The target is L-rhamnose mutarotase from Clostridia.

Target sequence: MERVAFRLKLRPGKKEEYKKMHDEIWPEMLAVLAEAKISNYTIWCSGDDLFGYYEVPDRNHSNRVLASSPVIARWNEVMANIYYPDIDPETGTVREMELMFKYNLTE

Starting antibody Fv (chains H: and L:, each numbered sequentially; unprefixed residues are the target's): VH: QVQLVESGGGVVKPGGSLRVSCVVSGFKVDDFGMHWVRQAPGKGLEWVSSIDQFDDETNYAESVKGRFTISRDNAKNSLYLQMNSLRAEDTAVYYCARDGDAIFWPDILLPWGQGTLVTVSS VL: QAVVTQPPSVSGAPGQRVIISCTGSGSNIGGGNRVHWYQQLPGTAPKLLIYGNDNRLSGVPDRFSGSKSGTSASLAITGLQAEDEADYYCQSLDINGSLVFGGGTKLTVL

Computed backbone of the complex, before any changes:
Amino acid sequence: MERVAFRLKLRPGKKEEYKKMHDEIWPEMLAVLAEAKISNYTIWCSGDDLFGYYEVPDRNHSNRVLASSPVIARWNEVMANIYYPDIDPETGTVREMELMFKYNLTE
Amino acid sequence: QVQLVESGGGVVKPGGSLRVSCVVSGFKVDDFGMHWVRQAPGKGLEWVSSIDQFDDETNYAESVKGRFTISRDNAKNSLYLQMNSLRAEDTAVYYCARDGDAIFWPDILLPWGQGTLVTVSS
Amino acid sequence: QAVVTQPPSVSGAPGQRVIISCTGSGSNIGGGNRVHWYQQLPGTAPKLLIYGNDNRLSGVPDRFSGSKSGTSASLAITGLQAEDEADYYCQSLDINGSLVFGGGTKLTVL
């Protein structure tokens, strides 16, 4: 099981819209997450900072499903006015976070 | 720190072959899509080729299809462009560049190498 | 095959504002693909400036801004400085999975 943690940024004043979009998430988005075999996906917010965490058996499979999905592309277009990835200029990527501790409480 | 360093450029006759290389540090070459982009002297940027991080699926500009081959060697953390049947219009600085995050913002190029010059001249 | 076009040159005096346009088609910019902007200083490799239509890369001055509408995108630069003199390229994804660059715009600061 691979574990992915990442950081994003809310655009100013968009927290409630972000929450609403996820509370009312498109059924086809849930289908894409299932196809990608994503589990235990949580997103947390502090101020304008967003923190995401999820688990996948095979990160290459999940990345391919997500990268090639027209549903994800439409979702990202809608969400562009709500949040942004805050690309790290030194790495050129979304700001992934390093795993510092794990306790095996779930299967 | 993230670095891309091209090498292998030089002067070659029309119809000849040349392989340019890009040594990558600060990340694994198979964790991201990788691209070659060229720039003829005094001209604009032209995308040449890409290889993805998943199944090594390749894509080529029409101007180079059948003549150029992109590949990588994960053990050497290197990207290659084999250029065959070279023509005068292939004269350019060849840059390697890394694709962005495949999920959030694919198809951005960051970072770039400093380029290697290929001159096709008789 | 669709071409992405930019004006070959623009100019402005220090402190002024310029706009560099980027016009594509339904197979690239108009197909929902995002537009990215690169700055290339003389003798150097291009560097990413704006990504995803309007996001400044961290460390890029806020006098640079991007926008997209329909099949076109724009890079606006305000408060022009001599160091802004460079070539600017827009880039998008083509419907066939290749990348497409605009022809480039040379900015001269007078």
């Amino acid at each position: 099981m691979e574990r992915v943690a990442f950081r994003l940024k809310l655009r100013p004043g968009k927290k409630e819209e972000y929450k609403k979009m996820h509370d009312e998430i498109w059924p086809e988005m849930l289908a894409v997450l299932a196809e990608a075999k994503i589990s235990n996906y949580t997103i947390w917010c502090s101020g304008d900072d967003l923190f995401g965490y999820y688990e996948v058996p095979d990160r290459n499979h999940s990345n391919r499903v997500l990268a090639s999905s027209p549903v994800i592309a439409r979702w990202n277009e809608v969400m562009a006015n709500i949040y942004y990835p805050d690309i790290d200029p030194e790495t050129g990527t979304v700001r992934e976070m390093e795993l510092m501790f794990k306790y095996n409480l779930t299967e | 720190q993230v670095q891309l360093v091209e090498s292998g450029g030089g002067v070659v006759k029309p119809g000849g072959s040349l392989r340019v290389s890009c040594v990558v540090s600060g990340f694994k070459v198979d964790d991201f899509g990788m691209h070659w982009v060229r720039q003829a002297p005094g001209k604009g940027l032209e995308w040449v080729s890409s290889i993805d991080q998943f199944d090594d699926e390749t894509n080529y500009a029409e101007s180079v299809k059948g003549r150029f081959t992109i590949s990588r060697d994960n053990a050497k953390n290197s990207l290659y462009l084999q250029m065959n049947s070279l023509r005068a219009e292939d004269t350019a600085v060849y840059y390697c560049a890394r694709d962005g995050d495949a999920i959030f913002w694919p198809d951005i190029l960051l970072p770039w190498g400093q380029g290697t010059l290929v001159t096709v001249s008789s | 095959q669709a071409v992405v076009t930019q004006p070959p040159s623009v100019s402005g005096a220090p402190g002024q504002r310029v706009i560099i346009s980027c016009t594509g088609s339904g197979s690239n910019i108009g197909g929902g693909n995002r537009v990215h902007w690169y700055q290339q200083l003389p003798g150097t490799a291009p560097k990413l400036l704006i990504y995803g239509n309007d996001n400044r890369l961290s460390g890029v001055p806020d006098r640079f801004s991007g926008s997209k509408s329909g099949t076109s995108a724009s890079l606006a630069i305000t408060g022009l400085q001599a160091e802004d003199e460079a070539d600017y390229y827009c880039q998008s994804l083509d419907i066939n999975g290749s990348l497409v660059f605009g022809g480039g715009t040379k900015l001269t600061v007078l």

All structures and effects described here are computed predictions, untested by experiment.

## Design 1

In the H:D55→E / L:Y51→K variant, the predicted interaction was greatly weakened. No reliable binding pose emerged. H:D55 in CDR-H2 had formed a salt bridge with R64, while framework residue L:Y51 had rested against P85 and I87 and hydrogen-bonded to the I87 backbone. Glutamate kept the charge, so replacing a ring with lysine beside nonpolar residues seemed the likelier culprit. The starting antibody remained the template, the best design so far.

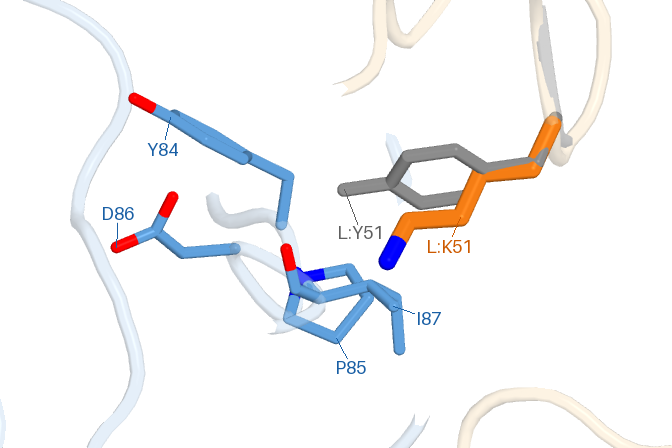
L:Y51→K laid onto the template's pose near Y84, P85, D86 and I87, with the old side chain gray, the new one orange and target residues blue. The close-ups each come from a single predicted structure, whose polar contacts are dashed; the text goes by what most predictions agree on, which may be fewer bonds.

## Design 2

For H:F104→P / L:Y51→G, the computed verdict was strongly detrimental. Again the model could not place the antibody with confidence. H:F104 in CDR-H3 had touched the hydrophobic F6, L8 and V94. Losing both aromatic rings probably stripped away much of the packing, and proline may also have distorted the loop.

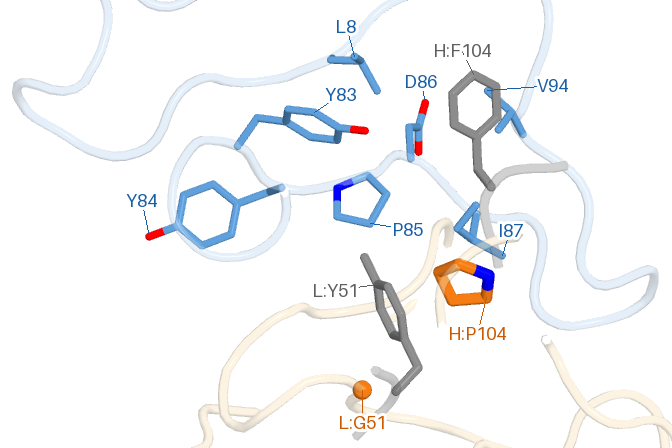
H:F104→P / L:Y51→G with L8, Y83 to I87 and V94.

## Design 3

With L:R34→Y / L:D54→N, predicted affinity rose sharply, and this became the template. Surprisingly, two salt bridges disappeared: L:R34 in CDR-L1 with E77, and L:D54 in CDR-L2 with R11. The new tyrosine only grazed N76, and the asparagine only grazed R11.

Elsewhere, H:F54 gained a backbone hydrogen bond with R64, H:R98 bonded to the G92 backbone, and H:I103 reached A67, while H:F104 lost L8 and L:Y51 lost P85. Exposed salt bridges often contribute little, and releasing these may have let the heavy chain settle better.

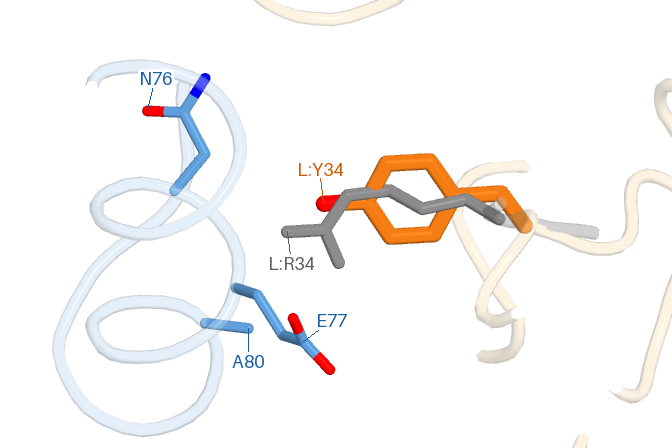
L:R34→Y with N76, E77 and A80.

## Design 4

The modelled interaction weakened in the H:F32→L / H:F54→G / L:Y51→V variant, and the pose shifted. H:F32 in CDR-H1 had touched T93, and H:F54 in CDR-H2 had covered N63, R64 and A67; neither replacement held a lasting contact. L:V51 met P85 but lost I87, and the salt bridge from H:D55 to R64 also went. New contacts with F6, Y83 and T93 apparently could not make up for three missing rings.

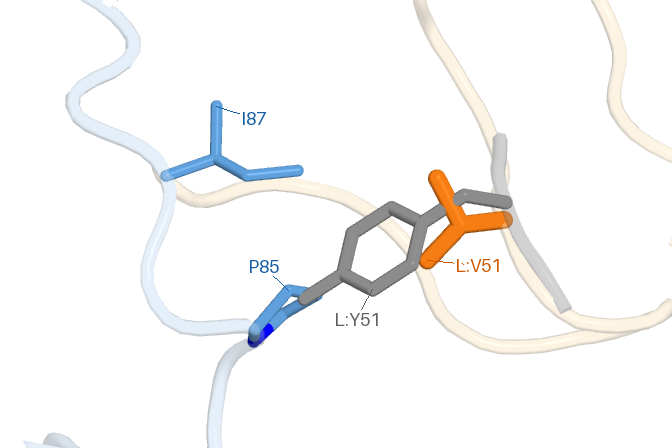
L:Y51→V near P85 and I87, with the old binder laid onto the new pose.

## Design 5

H:A102→T / H:W105→Y / L:G30→L was predicted to be detrimental. In CDR-H3, H:W105 had lain against P85 and I87 and hydrogen-bonded to the P85 backbone; tyrosine kept only the P85 packing. H:T102 lost alanine's faint touch on A67, and L:30 stayed off the target. Neighboring H:I103 lost N63 and A67 while H:F104 gained L8 and Y83, suggesting a rearranged loop that could not be blamed on any single change.

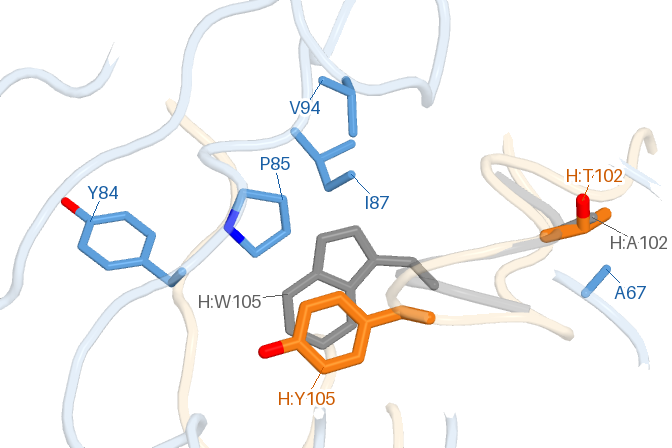
H:W105→Y / H:A102→T with A67, Y84, P85, I87 and V94.

## Design 6

With H:I108→L / L:L57→E, predicted affinity fell below the template's. H:108 in CDR-H3 brushed I87 both before and after. In CDR-L2, however, L:L57 had nestled against I87 and P89, whereas glutamate hardly reached I87. A carboxylate probably suited this nonpolar patch poorly. L:N55 also lost Y84, and H:F54 lost its backbone bond with R64.

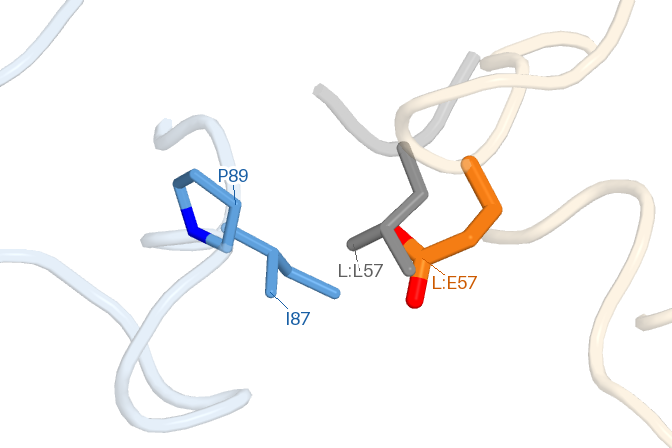
L:L57→E with I87 and P89.

## Design 7

In the H:D55→T / H:I103→M / L:N54→D variant, the computed interaction was much weaker. L:D54 restored the salt bridge with R11, but neutral H:T55 gave up the one with R64. H:I103 had touched N63, L66 and A67 and made a backbone hydrogen bond with N76; the more flexible methionine kept only L66. H:F54 loosened too. The grip on the target's helices seemed to matter more than the recovered charge pair.

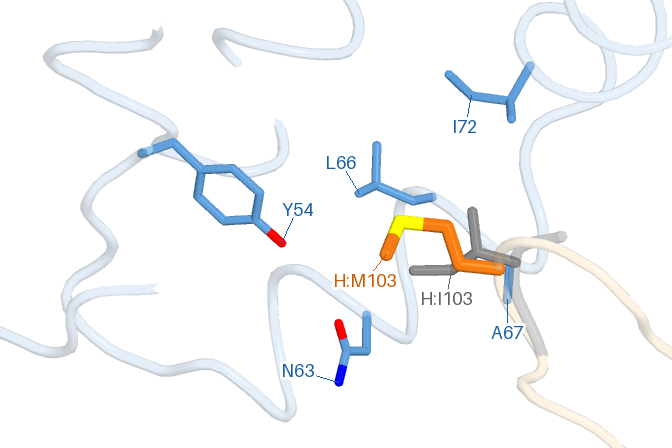
H:I103→M with the target's Y54, N63, L66, A67 and I72.

## Design 8

The computed verdict on H:F104→Y / H:I108→L was beneficial, making it the template. H:Y104 sat against P85 and V94 just as phenylalanine had, and H:L108 still only skimmed I87. Both changes preserved hydrophobic bulk, but the contacts did not explain the gain.

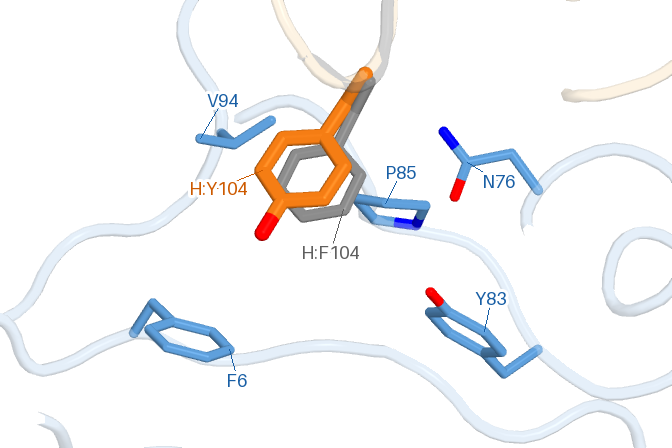
H:F104→Y with F6, N76, Y83, P85 and V94.

## Design 9

With L:Y51→P / L:N55→S / L:L57→Y, predicted affinity dropped steeply. No dependable pose remained. L:Y51 and L:L57 had both held I87, and L:N55 in CDR-L2 had hydrogen-bonded to R11 and leaned on Y84. Proline could not supply tyrosine's hydrogen bond, serine had less reach, and the new ring may have been too bulky, so any of the three could have contributed.

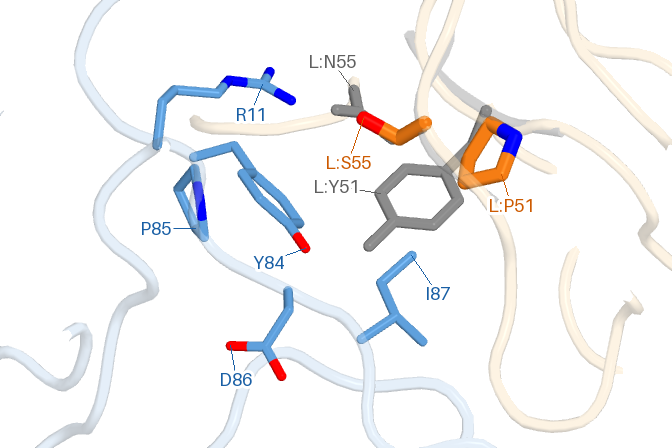
L:N55→S / L:Y51→P laid onto the template's pose near R11 and Y84 to I87.

## Design 10

The predicted interaction was essentially preserved in the H:M34→Q / H:Y104→F variant, and the template stayed. H:34 in CDR-H1 did not engage the target in either form. Phenylalanine at H:104 kept P85 and V94, suggesting that the ring mattered more than the hydroxyl.

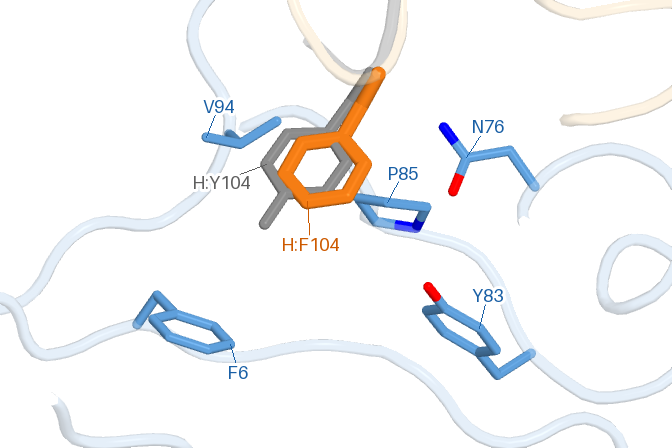
H:Y104→F with F6, N76, Y83, P85 and V94.

## Design 11

L:Y51→F / L:S58→D came out as detrimental in the predictions. L:F51 still touched I87 but, lacking a hydroxyl, lost the bond to its backbone. In CDR-L2, L:D58 kept serine's contact with P89 and gained a salt bridge with R95, yet sat close to the negative D86. The missing hydrogen bond, the repulsion or both may have outweighed the new bridge.

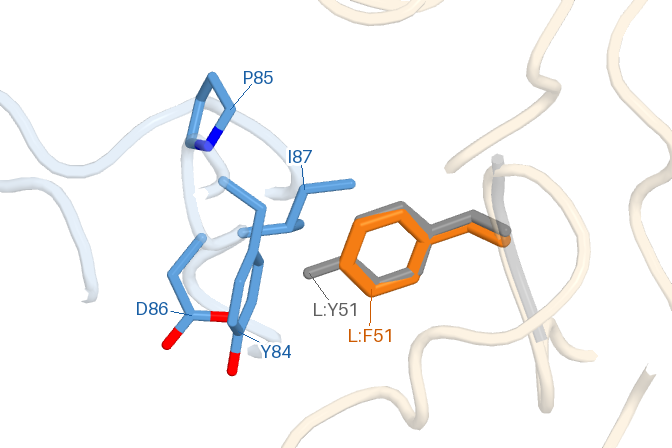
L:Y51→F with Y84, P85, D86 and I87.

## Design 12

With H:D99→Q / H:W105→Y / L:I95→S, predicted affinity increased, and this design became the template. H:Y105 retained tryptophan's packing against P85 and I87 and its bond to the P85 backbone, while trading Y84 for V94. H:99 in CDR-H3 and L:95 in CDR-L3 had no persistent target contact before or after, though they may have influenced loop shape. The same tyrosine had made fewer contacts in design 5, so its fit apparently depended on its surroundings.

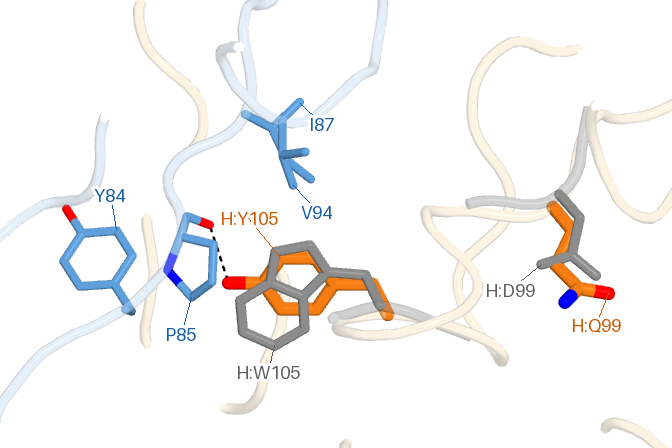
H:W105→Y / H:D99→Q with Y84, P85, I87 and V94.

## Design 13

In the L:Y51→K / L:L57→I variant, the modelled interaction was severely weakened. The antibody again had no trustworthy pose. Both original residues had touched I87, with L:L57 also meeting P89. Isoleucine was a conservative swap, so suspicion fell mainly on lysine, which had accompanied a similar collapse in design 1.

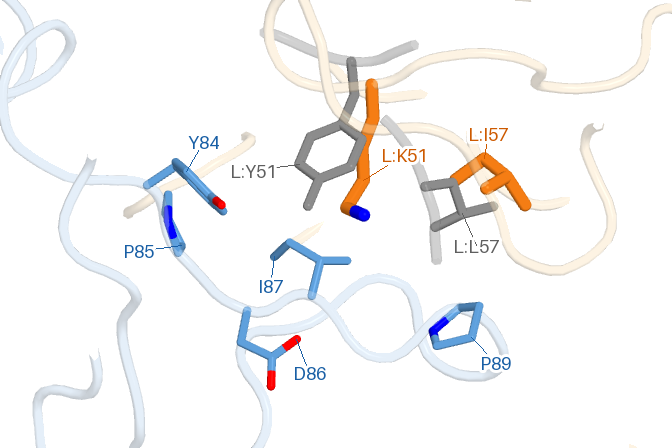
L:Y51→K / L:L57→I with Y84, P85, D86, I87 and P89.

## Design 14

H:E57→I / L:L99→V was predicted to be inconsequential, and the template was kept. Neither H:57 in CDR-H2 nor L:99 in CDR-L3 engaged the target before or after, which probably explained why even losing a charge made little difference.

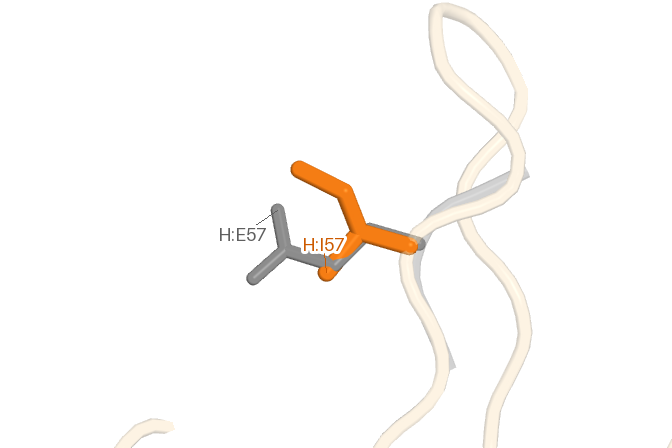
H:E57→I, with no target residue close enough to be drawn.

## Design 15

With H:Y104→F / H:D107→G, predicted affinity decreased. H:F104 kept P85 and picked up V94, while H:Y105 lost V94. H:107 had no stable target contact either way. Since the same phenylalanine had been tolerated in design 10, glycine may have loosened CDR-H3, although the template also differed between the two tests.

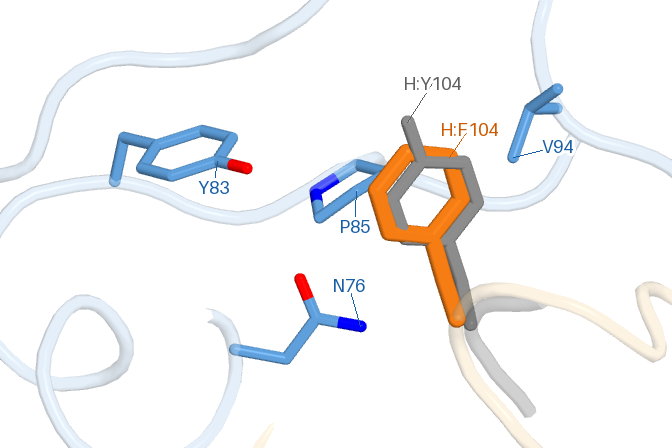
H:Y104→F with N76, Y83, P85 and V94.

## What the target wants

Design 12 was the best overall, with a confidently modelled interface and far better predicted binding than the start. It carried H:D99→Q / H:F104→Y / H:W105→Y / H:I108→L / L:R34→Y / L:D54→N / L:I95→S.

Final sequence: VH: QVQLVESGGGVVKPGGSLRVSCVVSGFKVDDFGMHWVRQAPGKGLEWVSSIDQFDDETNYAESVKGRFTISRDNAKNSLYLQMNSLRAEDTAVYYCARQGDAIYYPDLLLPWGQGTLVTVSS VL: QAVVTQPPSVSGAPGQRVIISCTGSGSNIGGGNYVHWYQQLPGTAPKLLIYGNNNRLSGVPDRFSGSKSGTSASLAITGLQAEDEADYYCQSLDSNGSLVFGGGTKLTVL

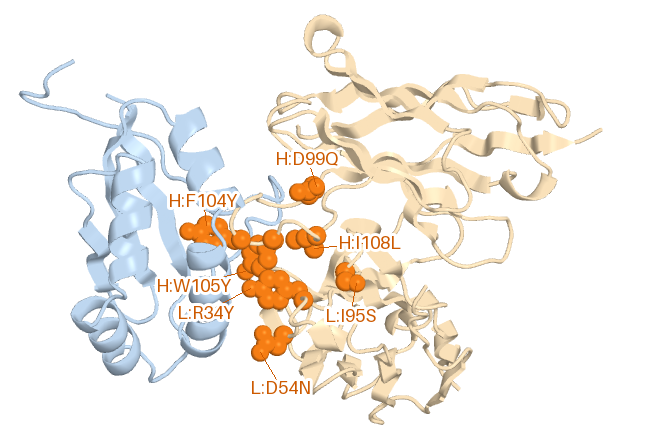
The final complex, with the target pale blue, the binder pale orange and side chains that differ from the start as orange spheres.

The predictions favor aromatic and nonpolar packing along the target loop from Y84 to V94, secured by hydrogen bonds to its backbone. That means rings at H:104 and H:105 against P85, leucine at L:57 against I87 and P89, and H:R98 bonding to T91 and G92. Above all, they favor tyrosine at L:51: every design that replaced it fared worse, though each carried other changes too.

On the helices, the preferred set is a ring at H:54 over N63, R64 and A67, aspartate at H:55 paired with R64, and isoleucine at H:103 against L66 and A67. Near R11, neutral asparagines at L:54 and L:55 suffice.

The predictions argue against shrinking the contacting rings to small side chains, placing charges against I87 and P89, or putting an acid beside D86. Salt bridges are not worth pursuing for their own sake, since the largest predicted gain came with the loss of two.